# Editing a minibinder against an A-factor biosynthesis hotdog domain protein

The target is an A-factor biosynthesis hotdog domain-containing protein from Gammaproteobacteria.

Target sequence: MNLSENVSEKFQLWTKEFNTAPPPRLDKKLVHKYLAENVFVSRVESLGTEQPDSFISQLAFESNHTFFFEHPLDHVPGLMLIEAGRQATIAISHLFLDVPYECVFIVNKLNTEFNIFAELELPVFLIGTVRNKRYQHGNLYEFQSEGNFIQGEQSIGFMNGIATLYHKSEYQHLRAV

Starting binder: SEEERRAERELRAFAKRVAGSPERAQAMVDKVLSVAKEEGVTIRQAFDEFEKVLRKMGVIPKQ

Modelled complex:
Amino acid sequence: MNLSENVSEKFQLWTKEFNTAPPPRLDKKLVHKYLAENVFVSRVESLGTEQPDSFISQLAFESNHTFFFEHPLDHVPGLMLIEAGRQATIAISHLFLDVPYECVFIVNKLNTEFNIFAELELPVFLIGTVRNKRYQHGNLYEFQSEGNFIQGEQSIGFMNGIATLYHKSEYQHLRAV
Amino acid sequence: SEEERRAERELRAFAKRVAGSPERAQAMVDKVLSVAKEEGVTIRQAFDEFEKVLRKMGVIPKQ
């Protein structure tokens, strides 16, 4: 019996079971949600000092979500991936870009493409980069994000966008027509 | 040995990065250590195979 084959088989069996118990979700405040069941990100990390504006996010989905699985599906819906990407971007901004929690995020542009089904049984990762940060009076007020959805060895698709950030008083002024 | 201690430190750092929680990270470490003991291989050998399996099965992304 090949020892490498035994080791591999034990890890494959374990990993299959491990993969059915996803990691805990981020705090709902980090992604601007009121209900924890609507949080679709489990963690976000910087890709390091050599790539300071690049991040990896692990996404998390429940196949029993009442809104996104109102009609049964055997894969992650594209709109659910888009929402997860939005949440990851918000979390990145709070954790790594010094954006206050009370800022209002407005999506000004969203381009997305999905080429392959995202399977429910495997984690999906969003690997993305923040670009073209713009500041006014030292406050970030606009940035571009570019991200690719990865599952296993496959690129599922991408999500690119432009977000505008309004600080609380600015938003109140904007809405006071 | 020193190599075994180094491999274990690297395994713990890896698990912390990829597992998503301290509890899941500890589960990864425990499994690799137990398989290494059960199969009579070094921690490095078990760790390298574990990482290959995780990538193959999509638990961690390819590059």
């Amino acid at each position: 019996m090949n020892l490498s084959e035994n080791v591999s088989e034990k890890f494959q069996l374990w990993t299959k079971e491990f993969n059915t118990a996803p990691p805990p979700r981020l705090d709902k405040k980090l992604v601007h949600k009121y209900l924890a069941e609507n949080v679709f990100v489990s963690r976000v990390e910087s890709l390091g000092t050599e790539q300071p504006d690049s991040f990896i996010s692990q996404l998390a989905f429940e196949s029993n979500h009442t809104f996104f699985f109102e009609h049964p599906l055997d894969h992650v819906p594209g709109l659910m991936l888009i929402e997860a990407g939005r949440q990851a971007t918000i979390a990145i901004s709070h954790l790594f870009l010094d954006v206050p929690y009370e800022c209002v995020f407005i999506v000004n542009k969203l381009n997305t493409e999905f080429n392959i089904f995202a399977e429910l049984e495997l984690p999906v990762f969003l690997i993305g980069t923040v670009r073209n940060k713009r500041y006014q009076h030292g406050n970030l007020y606009e940035f571009q994000s570019e991200g690719n959805f990865i599952q296993g060895e496959q690129s599922i698709g991408f999500m690119n966008g432009i977000a505008t950030l309004y600080h609380k008083s600015e938003y109140q002024h904007l809405r006071a027509v | 040995s020193e190599e075994e201690r180094r491999a274990e430190r690297e395994l713990r750092a890896f698990a912390k990065r990829v597992a998503g929680s301290p509890e899941r990270a500890q589960a990864m470490v425990d499994k690799v250590l137990s398989v290494a003991k059960e199969e009579g291989v070094t921690i490095r050998q078990a760790f390298d195979e574990f990482e290959k399996v995780l990538r193959k099965m999509g638990v961690i992304p390819k590059q």

Every gain, loss and tie described here, like every structure, is computed rather than measured.

## Round 1: Gly58 to Phe

Changing Gly58 to Phe, in the binder's tail after helix 3, is disfavored by the calculation, so the starting design remains the reference. The glycine only grazes target Pro123, Phe125 and Gly152, and with phenylalanine the binder has no reliable placement. The ring may be too bulky, or the turn may need glycine's backbone freedom.

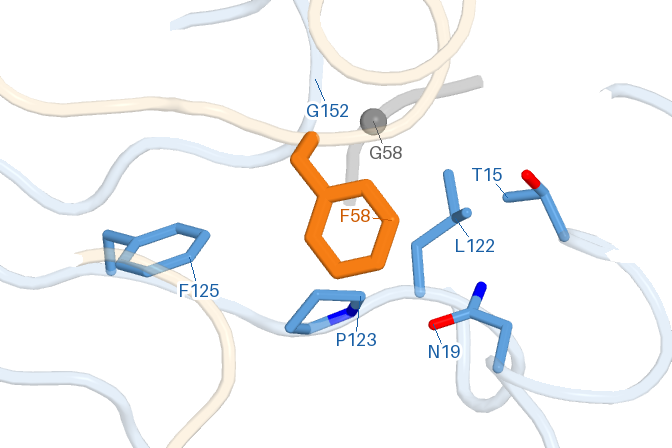
Gly58 to Phe overlaid on the reference pose, with the old residue gray, the new one orange and target residues, including Pro123, Phe125 and Gly152, blue. In every panel, a dashed line is a polar contact in that particular model; a bond that most other predictions lack is treated as absent in the text.

## Round 2: Glu38 to Gly, Gly58 to Pro

The calculation strongly disfavors Glu38 to Gly in helix 2 combined with Gly58 to Pro, and neither is kept. The binder gives up the carboxylate that pairs with target Lys10, and no dependable complex emerges. Glycine could loosen the helix and proline could strain the tail, but their effects cannot be separated.

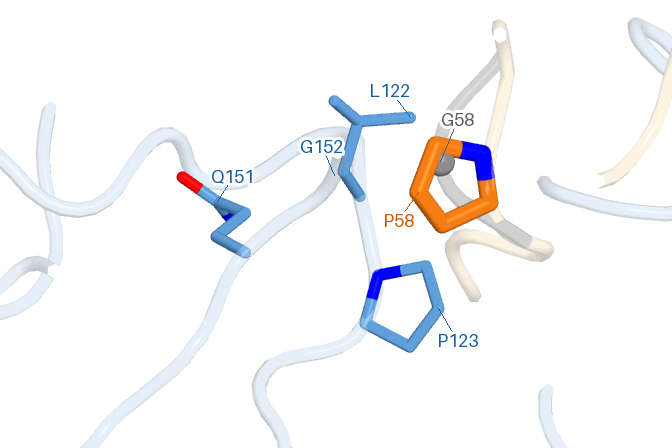
Gly58 to Pro overlaid on the reference pose, near target Leu122, Pro123, Gln151 and Gly152.

## Round 3: Val59 to Thr

Val59 to Thr, in the tail, is favored and becomes the reference. Valine only brushes target Thr15, Asn19, Pro123 and Phe125. Threonine, similar in size but carrying a hydroxyl, rests against target Phe18 and hydrogen bonds to Asn19. Binder Met57 also gains a backbone hydrogen bond to that asparagine, so satisfying its amide probably explains the gain.

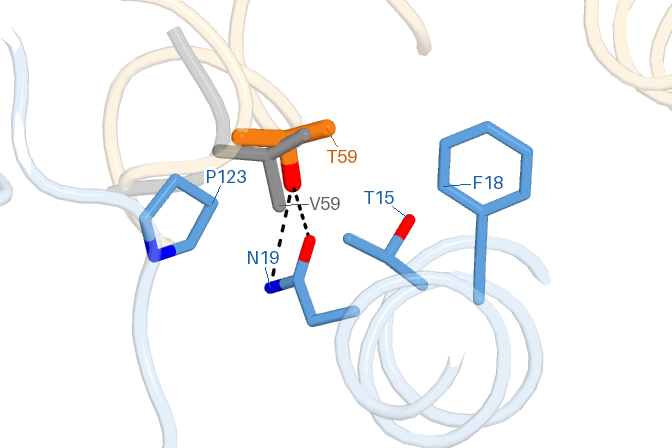
Val59 to Thr with target Thr15, Phe18, Asn19 and Pro123.

## Round 4: Lys31 to Arg, Glu49 to Phe

Lys31 to Arg in helix 2 and Glu49 to Phe in helix 3 together make little difference, so the reference stands. Arginine lies against target Phe11 and Trp14 just as lysine does. Phenylalanine keeps target Val7 and Phe11 but trades the hydrogen bond to Ser8 for contact with Ser4, possibly an even exchange.

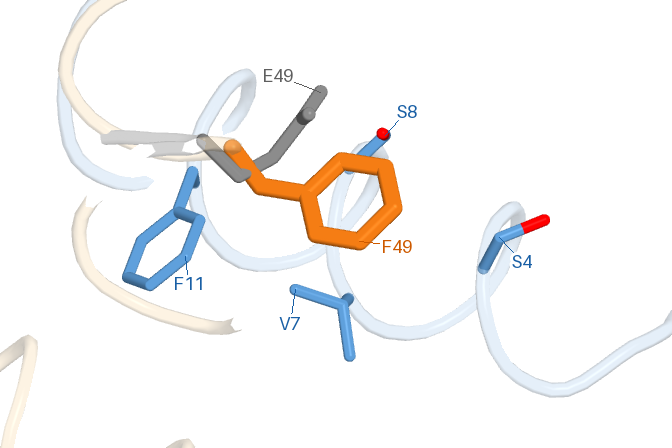
Glu49 to Phe with target Ser4, Val7, Ser8 and Phe11.

## Round 5: Ala46 to His, Glu49 to Pro

Ala46 to His with Glu49 to Pro is strongly disfavored and dropped. Both original residues face target Phe11 from helix 3, and the variant cannot be placed with confidence. Proline probably disrupts the helix and cannot replace the hydrogen bond to target Ser8, while histidine may crowd a space that suits alanine.

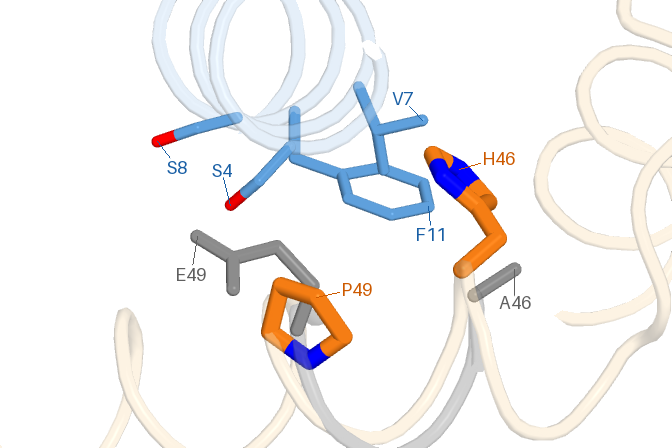
Ala46 to His and Glu49 to Pro overlaid on the reference pose, beside target Ser4, Val7, Ser8 and Phe11.

## Round 6: Lys31 to His, Thr59 to Tyr

The calculation disfavors Lys31 to His paired with Thr59 to Tyr, leaving the reference unchanged. Histidine still meets target Phe11 and Trp14. Tyrosine lies against target Thr15, Asn19 and Pro123, but the hydrogen bonds from binder positions 57 and 59 to that asparagine disappear. Either edit could be responsible.

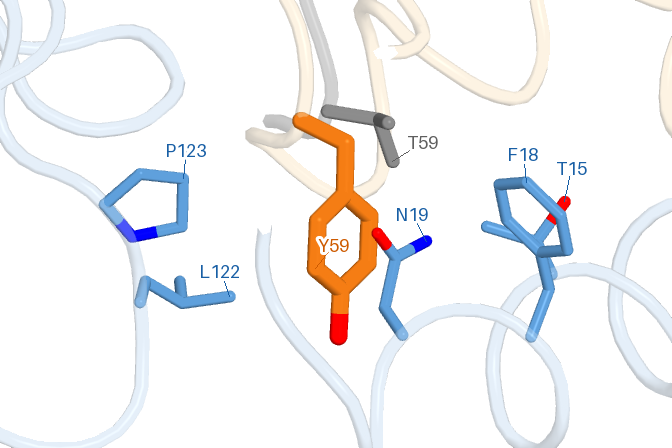
Thr59 to Tyr with target Thr15, Phe18, Asn19, Leu122 and Pro123.

## Round 7: Arg24 to Met, Glu38 to Arg

Arg24 to Met and Glu38 to Arg, at opposite ends of helix 2, are strongly disfavored together and discarded. Methionine keeps target Phe18 and reaches Pro24, but loses Pro22, Pro23 and the hydrogen bond to the Ala21 backbone. Binder Arg38 finds no stable partner, and its positive charge may repel target Lys10, which formed a salt bridge with the glutamate.

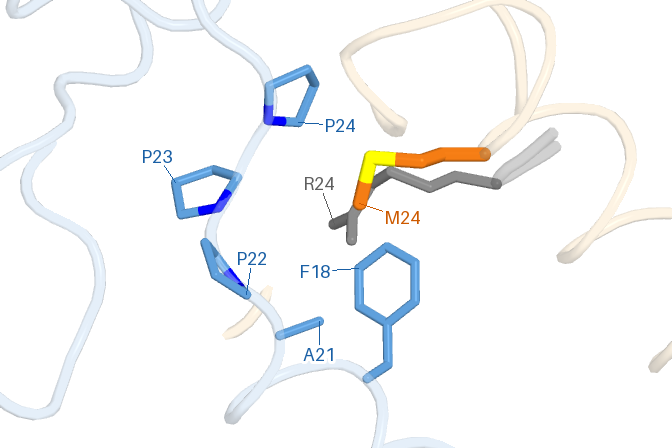
Arg24 to Met with target Phe18, Ala21, Pro22, Pro23 and Pro24.

## Round 8: Leu54 to Gln, Thr59 to Tyr

Leu54 to Gln in helix 3, together with Thr59 to Tyr, is favored by the calculation, and both enter the reference. Leucine hardly reaches target Thr15, whereas glutamine's amide hydrogen bonds to it. Tyrosine spreads across target Thr15, Asn19, Leu122 and Pro123. These gains apparently outweigh the loss of threonine's hydrogen bond and of binder Arg24's hold on target Ala21 through Pro23.

The same tyrosine appears in round 6, so its companion edit matters, although neither round tests it alone.

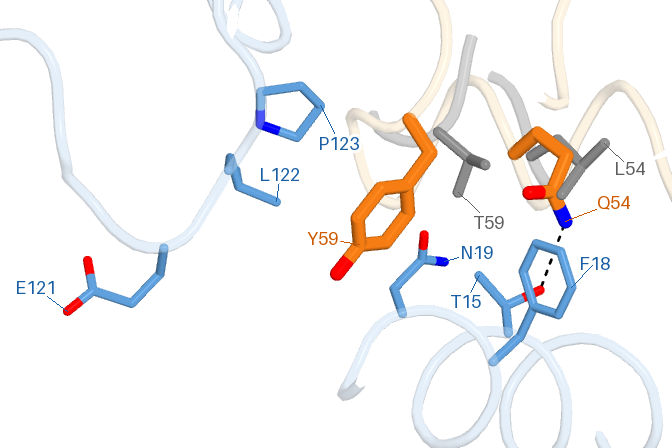
Leu54 to Gln and Thr59 to Tyr with target residues including Thr15, Asn19, Leu122 and Pro123.

## Round 9: Ala27 to Glu, Tyr59 to Trp

Combining Ala27 to Glu in helix 2 with Tyr59 to Trp is heavily disfavored, and the reference holds. Glutamate contacts target Phe18, which alanine only skims. Tryptophan leaves the tyrosine's site for target strand residues Arg43, Glu45, Ile56, Gln58 and Phe125, while binder Glu49 loses its hydrogen bond to target Ser8. The altered pose suggests that the larger ring may not fit the original site, though the glutamate could contribute.

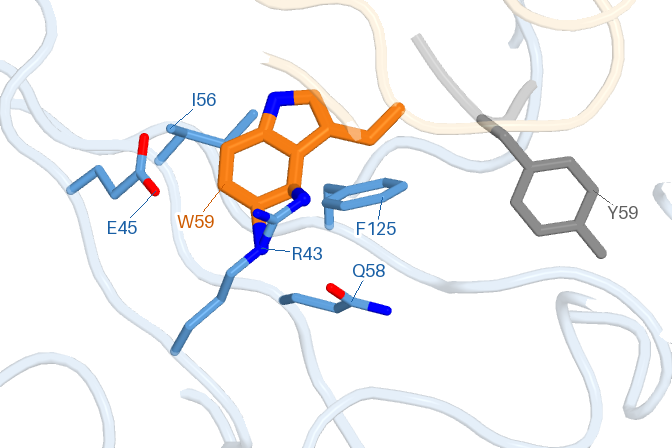
Tyr59 to Trp, with the old binder overlaid on the new pose, near target Arg43, Glu45, Ile56, Gln58 and Phe125.

## Round 10: Lys31 to His

On its own, Lys31 to His is strongly disfavored and is not kept. Lysine lies along target Phe11 and Trp14, whereas the histidine variant has no trustworthy pose. A long, flexible chain probably fits these aromatics better than a short, rigid ring. This makes histidine a likely contributor to the setback in round 6.

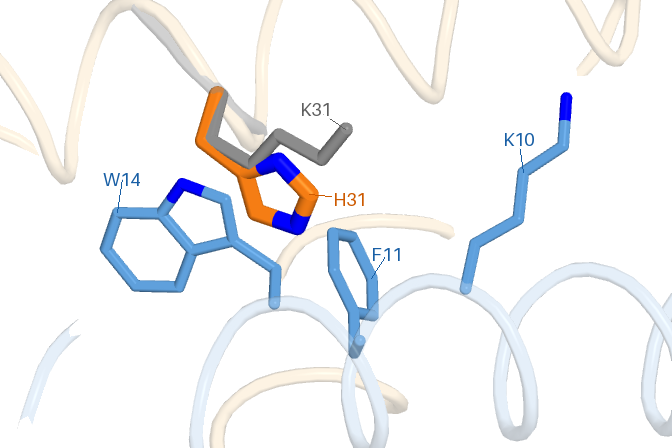
Lys31 to His overlaid on the reference pose, beside target Lys10, Phe11 and Trp14.

## Round 11: Phe50 to Leu

The calculation strongly favors Phe50 to Leu in helix 3, making it the new reference. Both side chains touch target Phe11 and Trp14, so the local contacts do not explain the gain.

In helix 1, binder Lys16 gains a salt bridge with target Glu45, and binder Arg17 settles against target Ile56. Some contacts go, including the salt bridge from binder Lys62 to target Glu153. The smaller leucine may let the binder sit with helix 1 better matched to the target's strands.

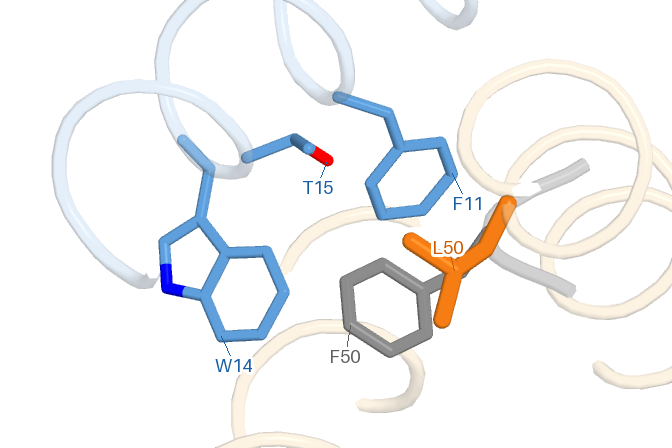
Phe50 to Leu with target Phe11, Trp14 and Thr15.

## Round 12: Glu38 to Asp

Glu38 to Asp comes out about even, and the reference keeps glutamate. The shorter acid scarcely reaches target Lys10, so the salt bridge is lost. That bridge seems dispensable, perhaps because binder Glu39 pairs with the same lysine.

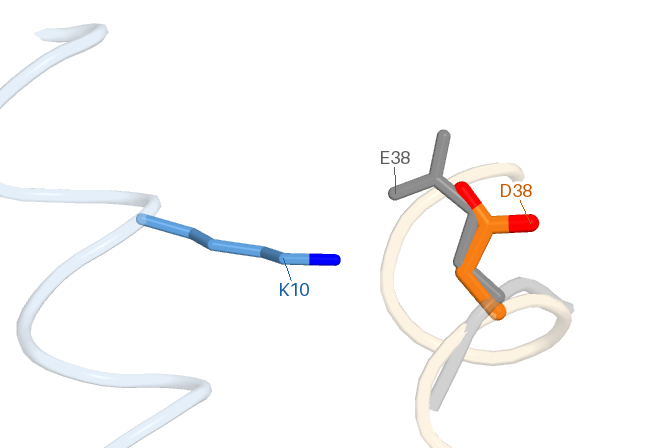
Glu38 to Asp with target Lys10.

## Round 13: Lys31 to Val, Lys62 to Asn

Lys31 to Val plus Lys62 to Asn, near the tail's end, is strongly disfavored and set aside. Valine retains target Phe11 and Trp14, though it is less suited to a helix. In the reference, binder Lys62 leans on target Ile150 and Glu153 and makes a backbone-to-backbone hydrogen bond with Gly152, while asparagine keeps only glancing contact. A loosened tail is plausible, but valine may share the blame.

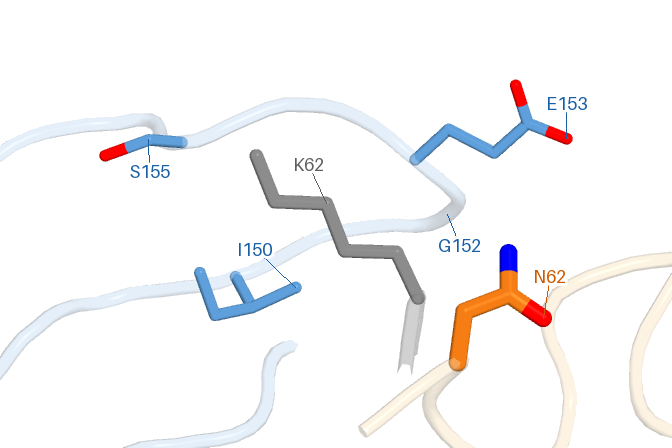
Lys62 to Asn with target Ile150, Gly152, Glu153 and Ser155.

## Round 14: Ala19 to Tyr, Glu49 to Ile

Ala19 to Tyr, in the loop after helix 1, and Glu49 to Ile are heavily disfavored as a pair, so neither carries forward. The variant's placement is uncertain. Alanine sits at the fringe of target Phe18, Pro23 and Gln58, where tyrosine may lack room. Isoleucine cannot hydrogen bond to target Ser8, but round 4 suggests that this loss can be tolerated.

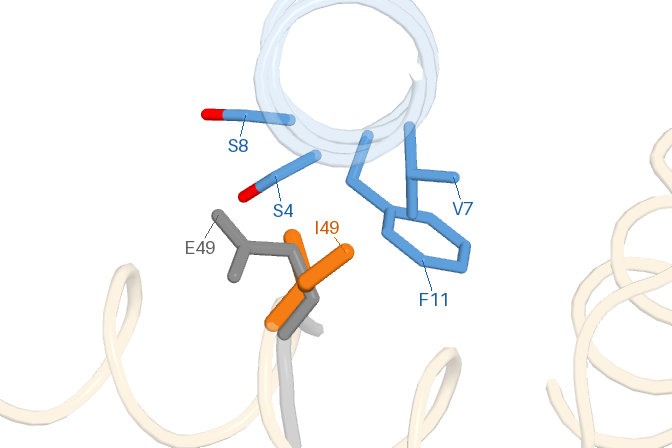
Glu49 to Ile overlaid on the reference pose, beside target Ser4, Val7, Ser8 and Phe11.

## Round 15: Pro61 to Ser

Pro61 to Ser in the tail is strongly disfavored by the calculation, and proline stays. Its ring nestles against target Phe125, Ile127 and Ile150, of which serine keeps only Phe125. The helix 1 contacts gained in round 11 also vanish, although binder Arg17 now pairs with target Glu45. This hydrophobic patch appears to prefer a rigid, nonpolar residue.

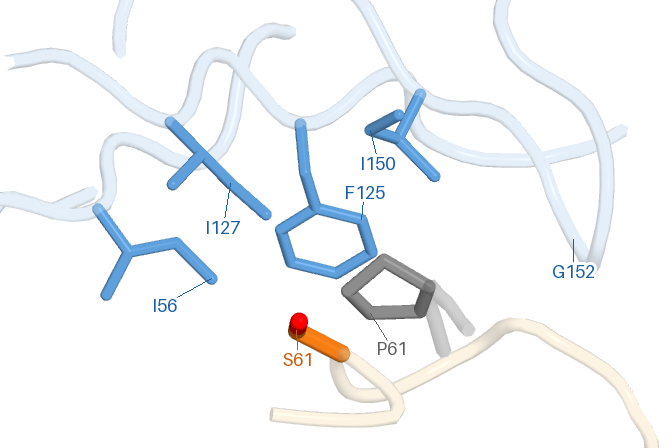
Pro61 to Ser with target Ile56, Phe125, Ile127, Ile150 and Gly152.

## Round 16: Leu50 to Val

The calculation strongly disfavors Leu50 to Val, so leucine remains. Valine touches target Phe11 but no longer reaches Trp14. Binder Lys31 also loses target Phe11, and binder Lys16 loses its salt bridge with target Glu45. With round 11, this suggests a narrow preference in size and shape, with phenylalanine too bulky and valine too short.

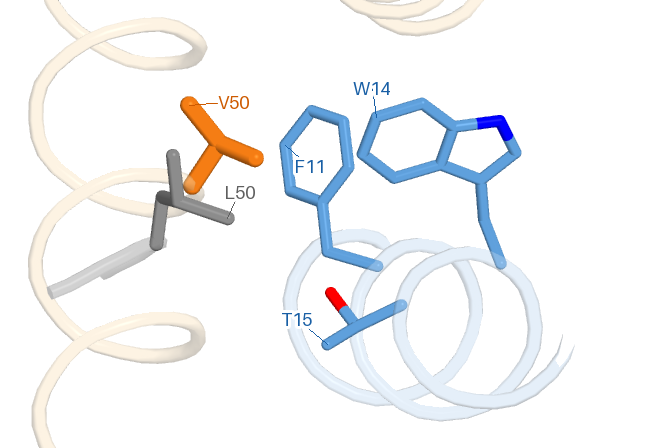
Leu50 to Val with target Phe11, Trp14 and Thr15.

## What this target wants from a binder

The best design is the reference from round 11, which the calculation strongly favors over the start. It carries Phe50 to Leu, Leu54 to Gln and Val59 to Tyr, the last by way of threonine.

Final binder: SEEERRAERELRAFAKRVAGSPERAQAMVDKVLSVAKEEGVTIRQAFDELEKVQRKMGYIPKQ

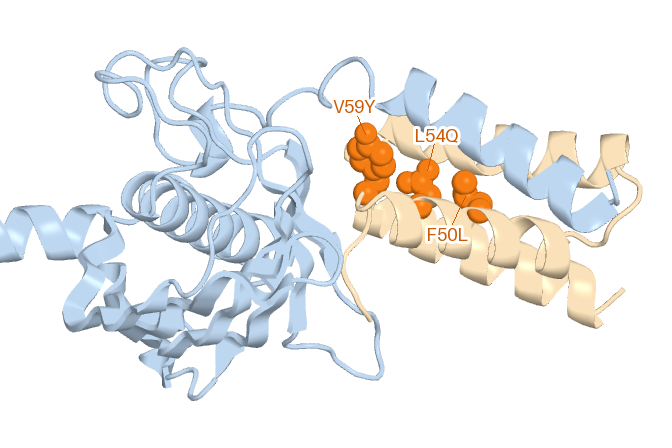
The final complex, with the target pale blue, the binder pale orange and the side chains that differ from the start as orange spheres.

The predictions favor nonpolar cover for the target helix bearing Val7, Phe11, Trp14 and Phe18. Binder Met28, Val32, Val35, Ala46, Leu50 and Val53 supply it, with leucine the best residue tried at position 50. Binder position 31 suits a long, flexible chain, either lysine or probably arginine. At the polar edges, binder Glu38 and Glu39 meet target Lys10, and binder Glu49 meets target Ser8, though positions 38 and 49 allow some change.

Toward the tail, the predictions favor binder Gln54 and Tyr59 together, giving an amide for target Thr15 and a ring against target Asn19, Leu122 and Pro123. Binder Pro61 covers the hydrophobic patch around target Phe125, while binder Lys62 holds the target loop at Gly152 and binder Lys16 pairs with target Glu45.

On the binder, the predictions argue against histidine at 31, valine at 50, phenylalanine at 58 and serine at 61. Proline within helix 3, charge reversal at 38, tryptophan at 59 and asparagine at 62 also look risky, but each is tested only alongside another edit.